# Substitutions in a minibinder against an acyl-CoA thioesterase

The target was an acyl-CoA thioesterase from the FCB group of bacteria, or possibly one domain of it. The site comprised an exposed β-strand and the helix beside it. All structures and binding outcomes described here were predicted by computation, and none came from an assay.

Target sequence: MLMPKDTNGHGTIFGGVILSHLDIAGAVEARKHTTHRVVTVAIDKVEFIAPVEVGDLVSYYTKTERVGNSSVTVAIDVEAERADGTGTARVTLARAVYVAVDSRGNSVSL

Starting binder, 74 residues: RNLQVIFKPLDGRQLVIVLDFETGIIRAFDLKGKSEYSDKLIEEIIEFLEKKFNLKNVSYEKEGKELVFRPVKK

Co-folded model of the target and the binder:
């Protein structure tokens, strides 16, 4: 969902853009479990199954998988809805771990 | 469980729109933390929500830097 610099040269969105957005989506889910800031400590292997094209509506479905003492594990399912209405593609399925931290960056109980 | 999308209104901002499936509450916030929302921008968001989620009679209020949308049941 960035404006690409060269819409004529390519039709796909860089995987790094999608990765940054899925990380944000996971953090939003994780913050349902704490009033503290969360930091990302791990994102499981991300395999891009389908490309994301310019104009797609990208949806991030997040589900809490595990709640630890100071951590939340989130499953993130990423879909792209084609702008031309031809359908929806699974982009990736990821798992991320977020840890609650205090103002000094030390882990705290959720 | 949440559904999140990055919405790009005409003014070039990037908004994160979050639907909480447990509550049905929808929140919108600016990816870069801007807290101001014009009436025109709010209408763009409502039109998107109505089309994407087939909602009716969406009310909203501002909570801090977020817009909170609560669909009226029926």
């Amino acid at each position: 969902m960035l404006m690409p610099k060269d819409t004529n040269g390519h039709g796909t969105i860089f995987g790094g853009v999608i990765l940054s957005h899925l990380d944000i989506a996971g953090a939003v889910e994780a913050r349902k479990h704490t009033t503290h800031r969360v930091v990302t400590v791990a994102i499981d292997k991300v395999e891009f199954i389908a490309p994301v094209e310019v104009g797609d509506l990208v949806s991030y479905y997040t589900k809490t998988e595990r709640v630890g003492n100071s951590s939340v594990t989130v499953a993130i399912d990423v879909e792209a809805e084609r702008a031309d209405g031809t359908g929806t593609a699974r982009v990736t399925l990821a798992r991320a771990v977020y840890v609650a931290v205090d103002s000094r960056g030390n882990s705290v109980s959720l | 469980r949440n559904l999140q999308v990055i919405f790009k209104p005409l003014d070039g901002r990037q908004l994160v729109i979050v639907l909480d499936f447990e509550t049905g509450i929808i929140r919108a916030f600016d990816l870069k933390g801007k807290s101001e929302y014009s009436d025109k921008l709010i209408e763009e968001i409502i039109e998107f929500l109505e089309k994407k989620f087939n909602l009716k009679n969406v009310s909203y209020e501002k909570e801090g830097k977020e817009l909170v949308f609560r669909p009226v049941k029926k």

Initially, binder N2 and Q4 paired through their backbones with target T62 and Y60. Binder V18 and F29 rested on V28 of the target helix, while binder F48 and K52 covered L57 of the target strand. Each trial altered the template, meaning the best binder so far, and was compared with it.

Trial 1. Q4→E and F29→W were made together. Binder Q4, in the first strand, had contacted target A25, V28 and Y60, and F29, in the third, had touched target V28. Predicted affinity increased greatly, and the variant became the template. E4 kept both hydrogen bonds to the target backbone and lay against target I24, A25 and Y60, while W29 stayed on target V28. Binder E22 gained a salt bridge to target K32. Fuller packing may have helped, but neither substitution was tested alone.

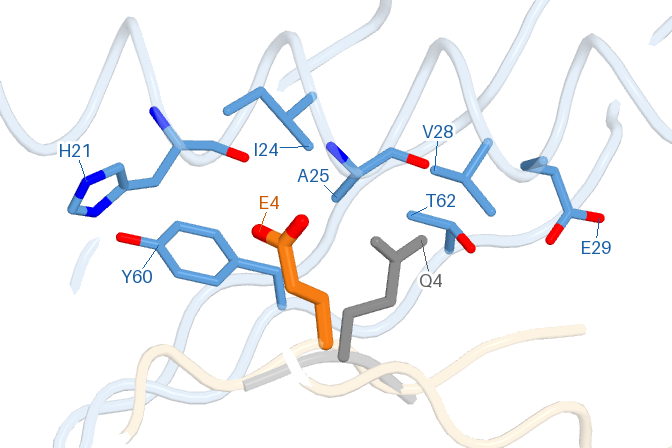
Q4→E near target I24, A25 and Y60, with the old side chain gray, the new one orange and target residues blue. Only one of the repeated predictions is pictured each time, with dashes for its possible hydrogen bonds; some don't hold up in repeat predictions, and the text doesn't count them.

Trial 2. D20→Y, in the second strand, was paired with K52→R, in the helix. D20 had formed a salt bridge with target K32, and K52 had formed one with target E81 while touching target L57. The modelled interaction became much weaker. No reliable pose emerged, so disruption of either contact by a larger side chain remained only a possibility.

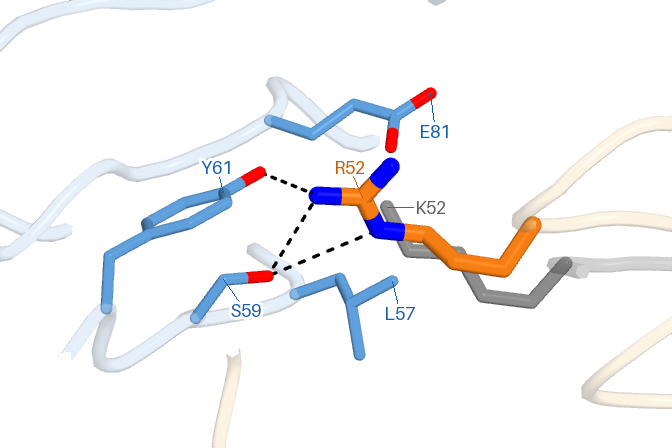
K52→R with target L57, S59, Y61 and E81.

Trial 3. L3→W, V5→Y and I6→L in the first strand accompanied G33→S in a loop. L3 had touched target S59 and Y61, V5 target L57 and S59, and I6 target H21; G33 had no stable contact. Predicted binding was sharply reduced, and the binder could not be placed with confidence. Two new aromatic side chains may have crowded the paired strands.

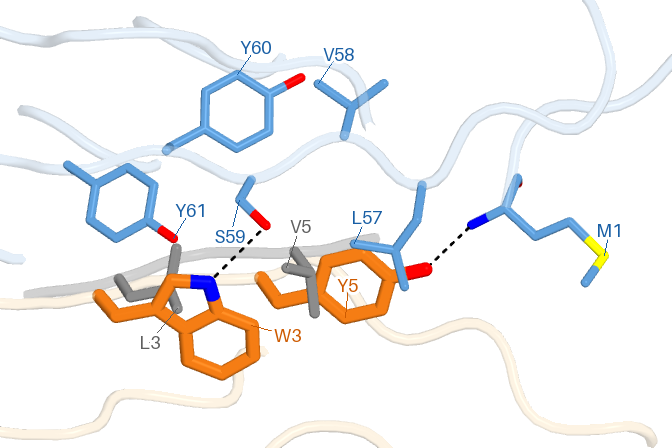
L3→W and V5→Y beside target L57, S59 and Y61.

Trial 4. R1→M and L3→I replaced the terminal arginine, which lay on target K63, and the leucine on target S59 and Y61. Predicted affinity decreased. I3 kept the same partners, but binder M1 only grazed the target, and N2 lost one backbone hydrogen bond to target T62. A looser strand end may have outweighed a new hydrogen bond from binder K52 to target S59.

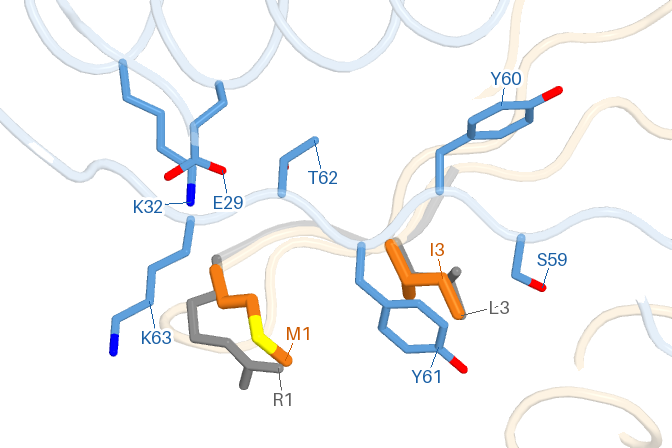
R1→M and L3→I with target S59, Y61, T62 and K63.

Trial 5. N2→Y was combined with K52→Q. N2 had hydrogen-bonded to target E29, K32 and T62, and K52 had engaged target L57 and E81. Predicted affinity decreased steeply, leaving no dependable pose. Tyrosine may have been too large for its polar surroundings, and neutral glutamine could not supply a salt bridge, but these effects were not separated.

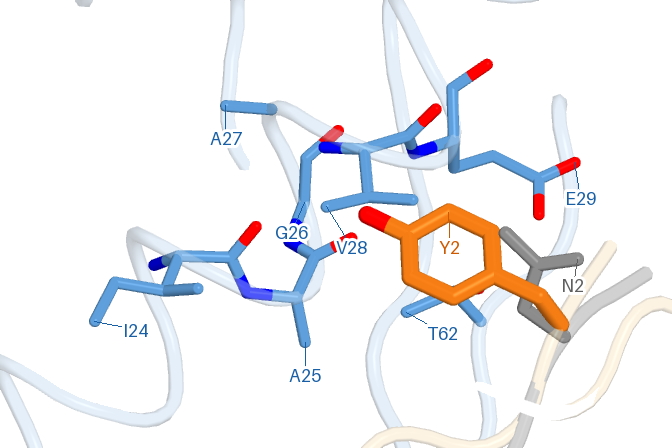
N2→Y laid onto the template's pose, near target A25, V28, E29 and T62.

Trial 6. N2→D and V5→Y changed the same hydrogen-bonding asparagine and the valine resting on target L57 and S59. The modelled interaction was far weaker, and its geometry was uncertain. Because V5→Y also featured in trial 3, bulk at position 5 was a plausible cause, although aspartate might also have repelled target E29.

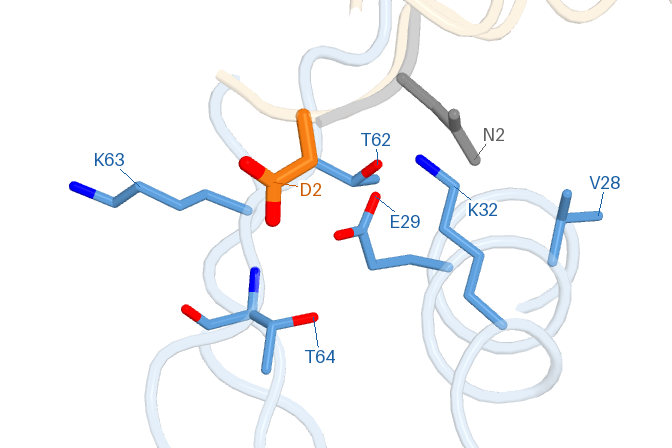
N2→D laid onto the template's pose, near target E29, K32 and T62.

Trial 7. E4→K and P9→E both fell in the first strand. E4 had packed against target I24, A25 and Y60, whereas P9 had no lasting contact. Predicted binding was improved, and both substitutions were carried forward. The pose shifted: K4 lay on target S59 and Y61, hydrogen-bonding to the latter, and E9 reached target M3. Binder R1 left target K63 for target Y61 and salt bridges with target D77 and E79, while N2 lost two hydrogen bonds. The gain probably reflected this wider rearrangement and could not be assigned to either substitution.

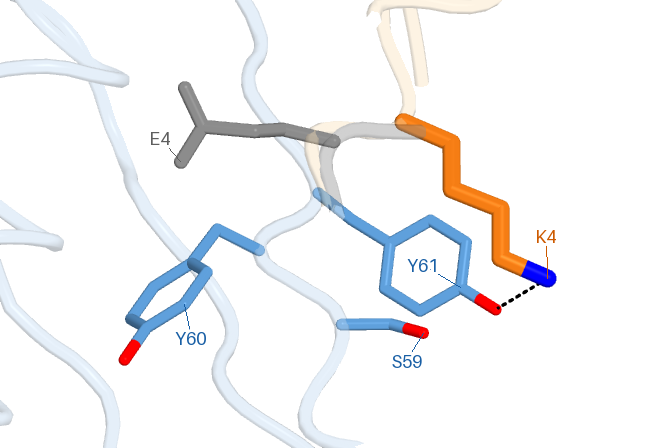
E4→K with target S59, Y60 and Y61, the old binder laid onto the new pose.

Trial 8. R1→M and I6→M replaced the arginine engaging target Y61, D77 and E79 and an isoleucine that skimmed target L57, V58 and S59. Predicted binding was essentially unchanged, and the template was retained. Binder M1 kept the contact with target Y61, and M6 settled on target L57 and S59. Either the lost salt bridges contributed little or the added packing offset them.

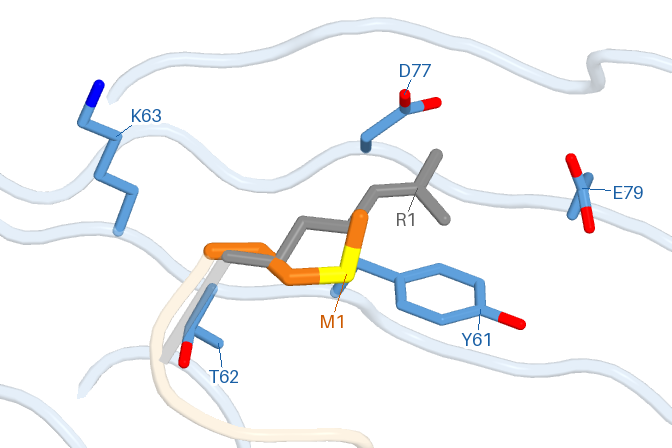
R1→M with target Y61, D77 and E79.

Trial 9. The substitutions were K4→E, K8→V, E36→D and E50→I. K4 had contacted target S59 and Y61, K8 had brushed target M1, and neither E36 (loop) nor E50 (helix) had a steady partner. Predicted affinity increased, making this the template. E4 hydrogen-bonded to both target S59 and Y61, V8 lightly touched target L57, and D36 and I50 remained off the interface. The extra hydrogen bond was a likely contributor, since carboxylates pair well with hydroxyl groups, but its effect was not isolated.

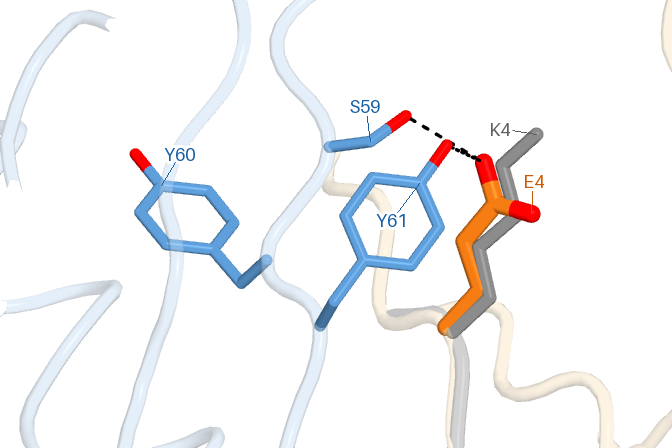
K4→E with target S59, Y60 and Y61.

Trial 10. N2→A and E9→R were tested together. N2 had hydrogen-bonded to target E29 and paired with target T62, while E9 had only grazed target K5. The modelled interaction was about as strong as before, and neither was kept. A2 preserved the backbone pairing, which needs no particular side chain and may explain the tolerance. R9 found no stable partner, binder L3 gained a hydrogen bond to target T62, and binder D20 lost its salt bridge.

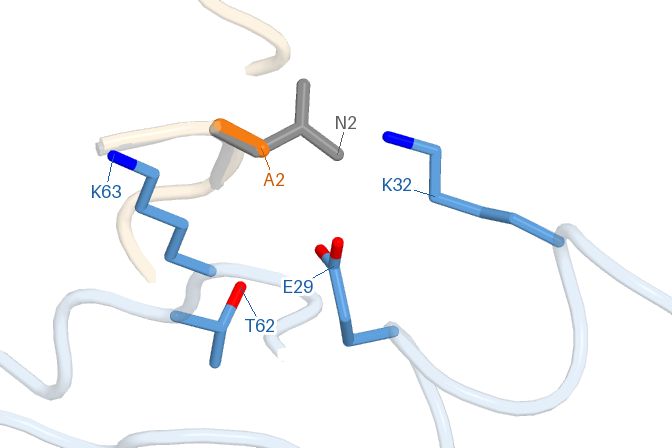
N2→A with target E29, K32, T62 and K63.

Trial 11. E4→D, I6→V, F7→R and E9→Q all altered the first strand. E4 had bonded to target S59 and Y61, F7 had nestled against target H21, I24 and Y60, and the other two had made marginal contacts. Predicted binding was greatly reduced, with no trustworthy pose. Placing a charge on a largely hydrophobic patch, or shortening the reach of position 4, could have been responsible.

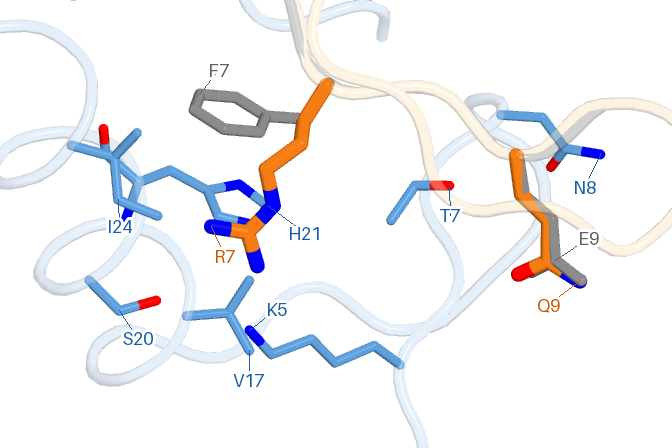
F7→R and E9→Q laid onto the template's pose, near target K5, H21 and I24.

Trial 12. F7→V came with Q14→W in the second strand. F7 had covered target H21, I24 and Y60, and Q14 had scarcely reached target K5. Predicted affinity held roughly level, so the template stood. V7 retained only target H21, W14 skimmed the target's N-terminus and H21, and binder V16 now met target I24, perhaps compensating for the missing ring.

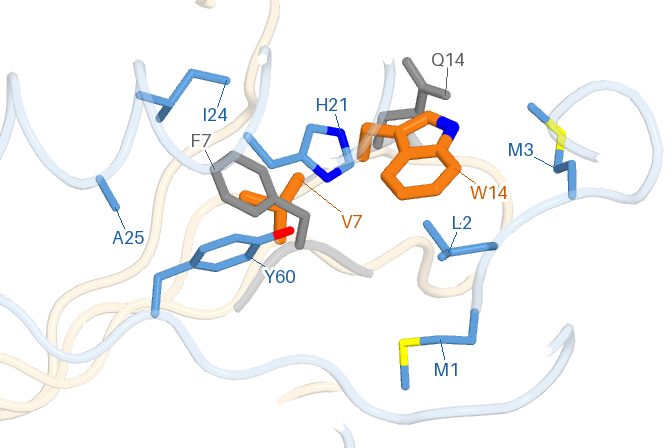
F7→V and Q14→W with target M1, L2, M3, H21, I24 and Y60.

Trial 13. N2→D and Q14→Y replaced the asparagine bonded to target E29 and T62 and the glutamine near target K5. Predicted binding was about the same, and the variant was not adopted. D2 kept the backbone pairing and gained a salt bridge to target K63 and a hydrogen bond to target T64, but sat near the like-charged target E29. Y14 engaged target L2 and H21, while binder D20 lost its salt bridge. Gains and penalties may have cancelled. Tolerance of aspartate pointed further toward V5→Y in trial 6, although the pose had since changed.

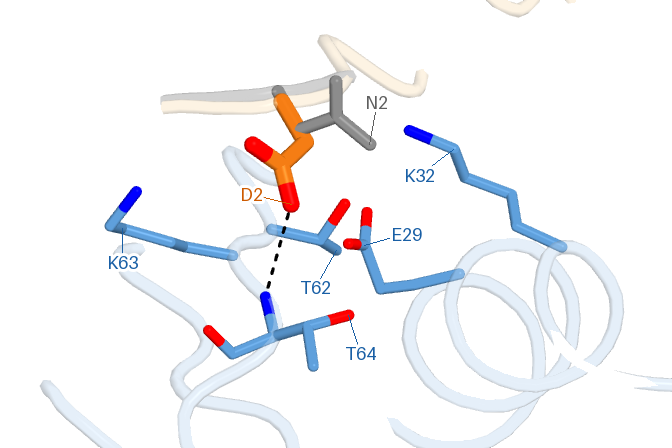
N2→D with target E29, T62, K63 and T64.

Trial 14. R1→W, L3→V, E4→K and Q14→H were combined. R1 had engaged target Y61, D77 and E79, L3 had packed against target V28, E29 and K32, E4 had bonded to target S59 and Y61, and Q14 had been peripheral. The modelled interaction weakened. W1 packed broadly but formed no salt bridges, V3 kept only its backbone pairing, K4 lacked the hydrogen bond to target S59, and H14 had no steady contact. Binder F48 also left target L57. Several of these losses could have contributed.

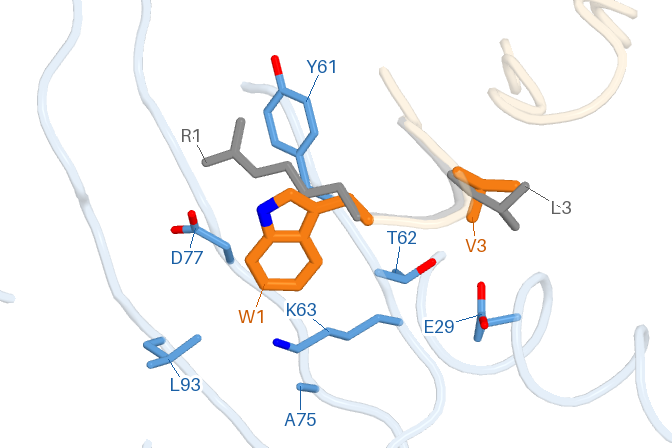
R1→W and L3→V with target E29, Y61, T62, K63 and D77.

Trial 15. E4→Q and F48→W changed the glutamate on target S59 and Y61 and the helix phenylalanine on target L57. Predicted affinity was effectively unaltered, and the template remained. Q4 made both hydrogen bonds, W48 stayed on target L57, and binder I6 joined it there. This suggested that hydrogen bonding mattered more than negative charge at position 4.

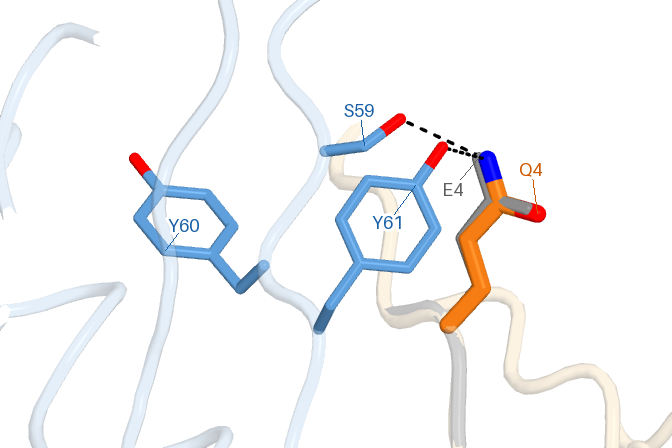
E4→Q with target S59, Y60 and Y61.

Trial 16. E4→A and V5→A were introduced side by side. E4 had bonded to target S59 and Y61, while V5 had touched target A25 and paired with target Y60. Predicted binding was reduced. A5 preserved both contacts, whereas A4 merely rested on target Y61. The missing hydrogen bonds were the likelier cause, though a smaller side chain at position 5 may also have mattered.

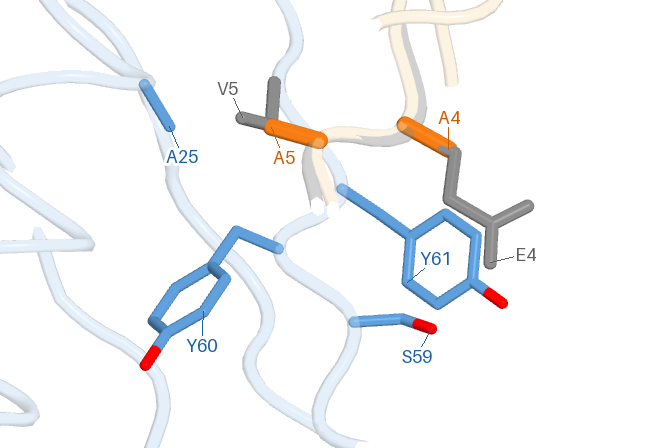
E4→A and V5→A with target A25, S59, Y60 and Y61.

Trial 17. N2→S, F7→M and E9→Q were joined by the loop substitution L31→I. N2 had bonded to target E29 and T62, F7 had lain on target H21, I24 and Y60, and E9 and L31 had brushed target K5 and I24, respectively. The modelled interaction showed no clear change, and the template was kept. S2 and M7 retained their predecessors' partners, with added hydrogen bonds to target K32 and M1, respectively. I31 packed against target I24, Q9 stayed marginal, and binder D20 lost its salt bridge. The replacements apparently filled similar chemical roles.

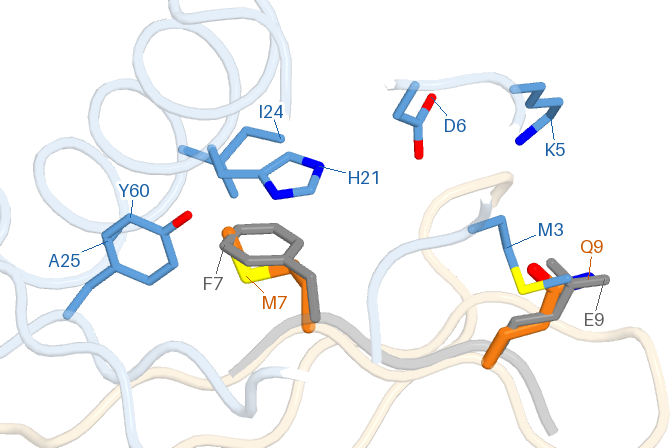
F7→M and E9→Q with target M3, K5, H21, I24 and Y60.

The best design came from trial 9 and differed from the start by Q4→E, K8→V, P9→E, F29→W, E36→D and E50→I. Together, these substitutions were expected to enhance affinity greatly, and the interface was modelled with confidence.

Final binder: RNLEVIFVELDGRQLVIVLDFETGIIRAWDLKGKSDYSDKLIEEIIEFLIKKFNLKNVSYEKEGKELVFRPVKK

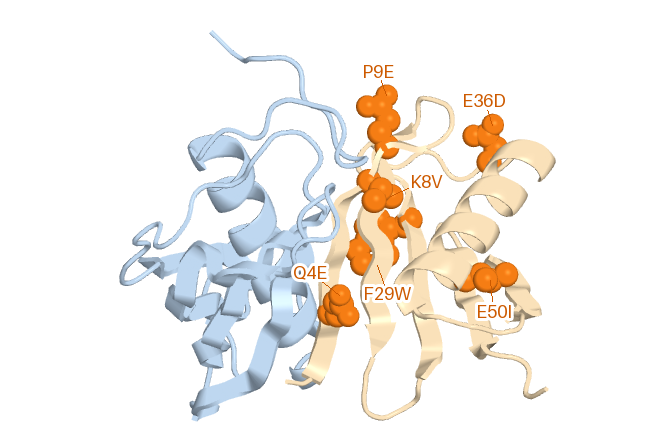
The final complex, with the target pale blue, the binder pale orange and side chains that differ from the start as orange spheres.

The predictions favored a binder strand paired with the target strand, with positions 2 and 3 bonded to the backbone of target T62 and position 5 to that of target Y60. In this pose, position 4 was best served by glutamate or glutamine, which hydrogen-bonded to both target S59 and Y61. Hydrophobic binder residues L3, V5, F7, V18 and W29 covered the target helix, while an aromatic residue at position 48 and lysine at 52 covered target L57. Binder position 2 accepted several small side chains, and the salt bridges of R1 and D20 could be lost without a net predicted cost when other contacts formed.

The predictions disfavored variants with tyrosine at position 5, arginine at 7, or replacements of L3 or K52, and, in the final pose, those with alanine, aspartate or lysine at 4. Every trial combined substitutions, so these preferences at individual positions remained inferences.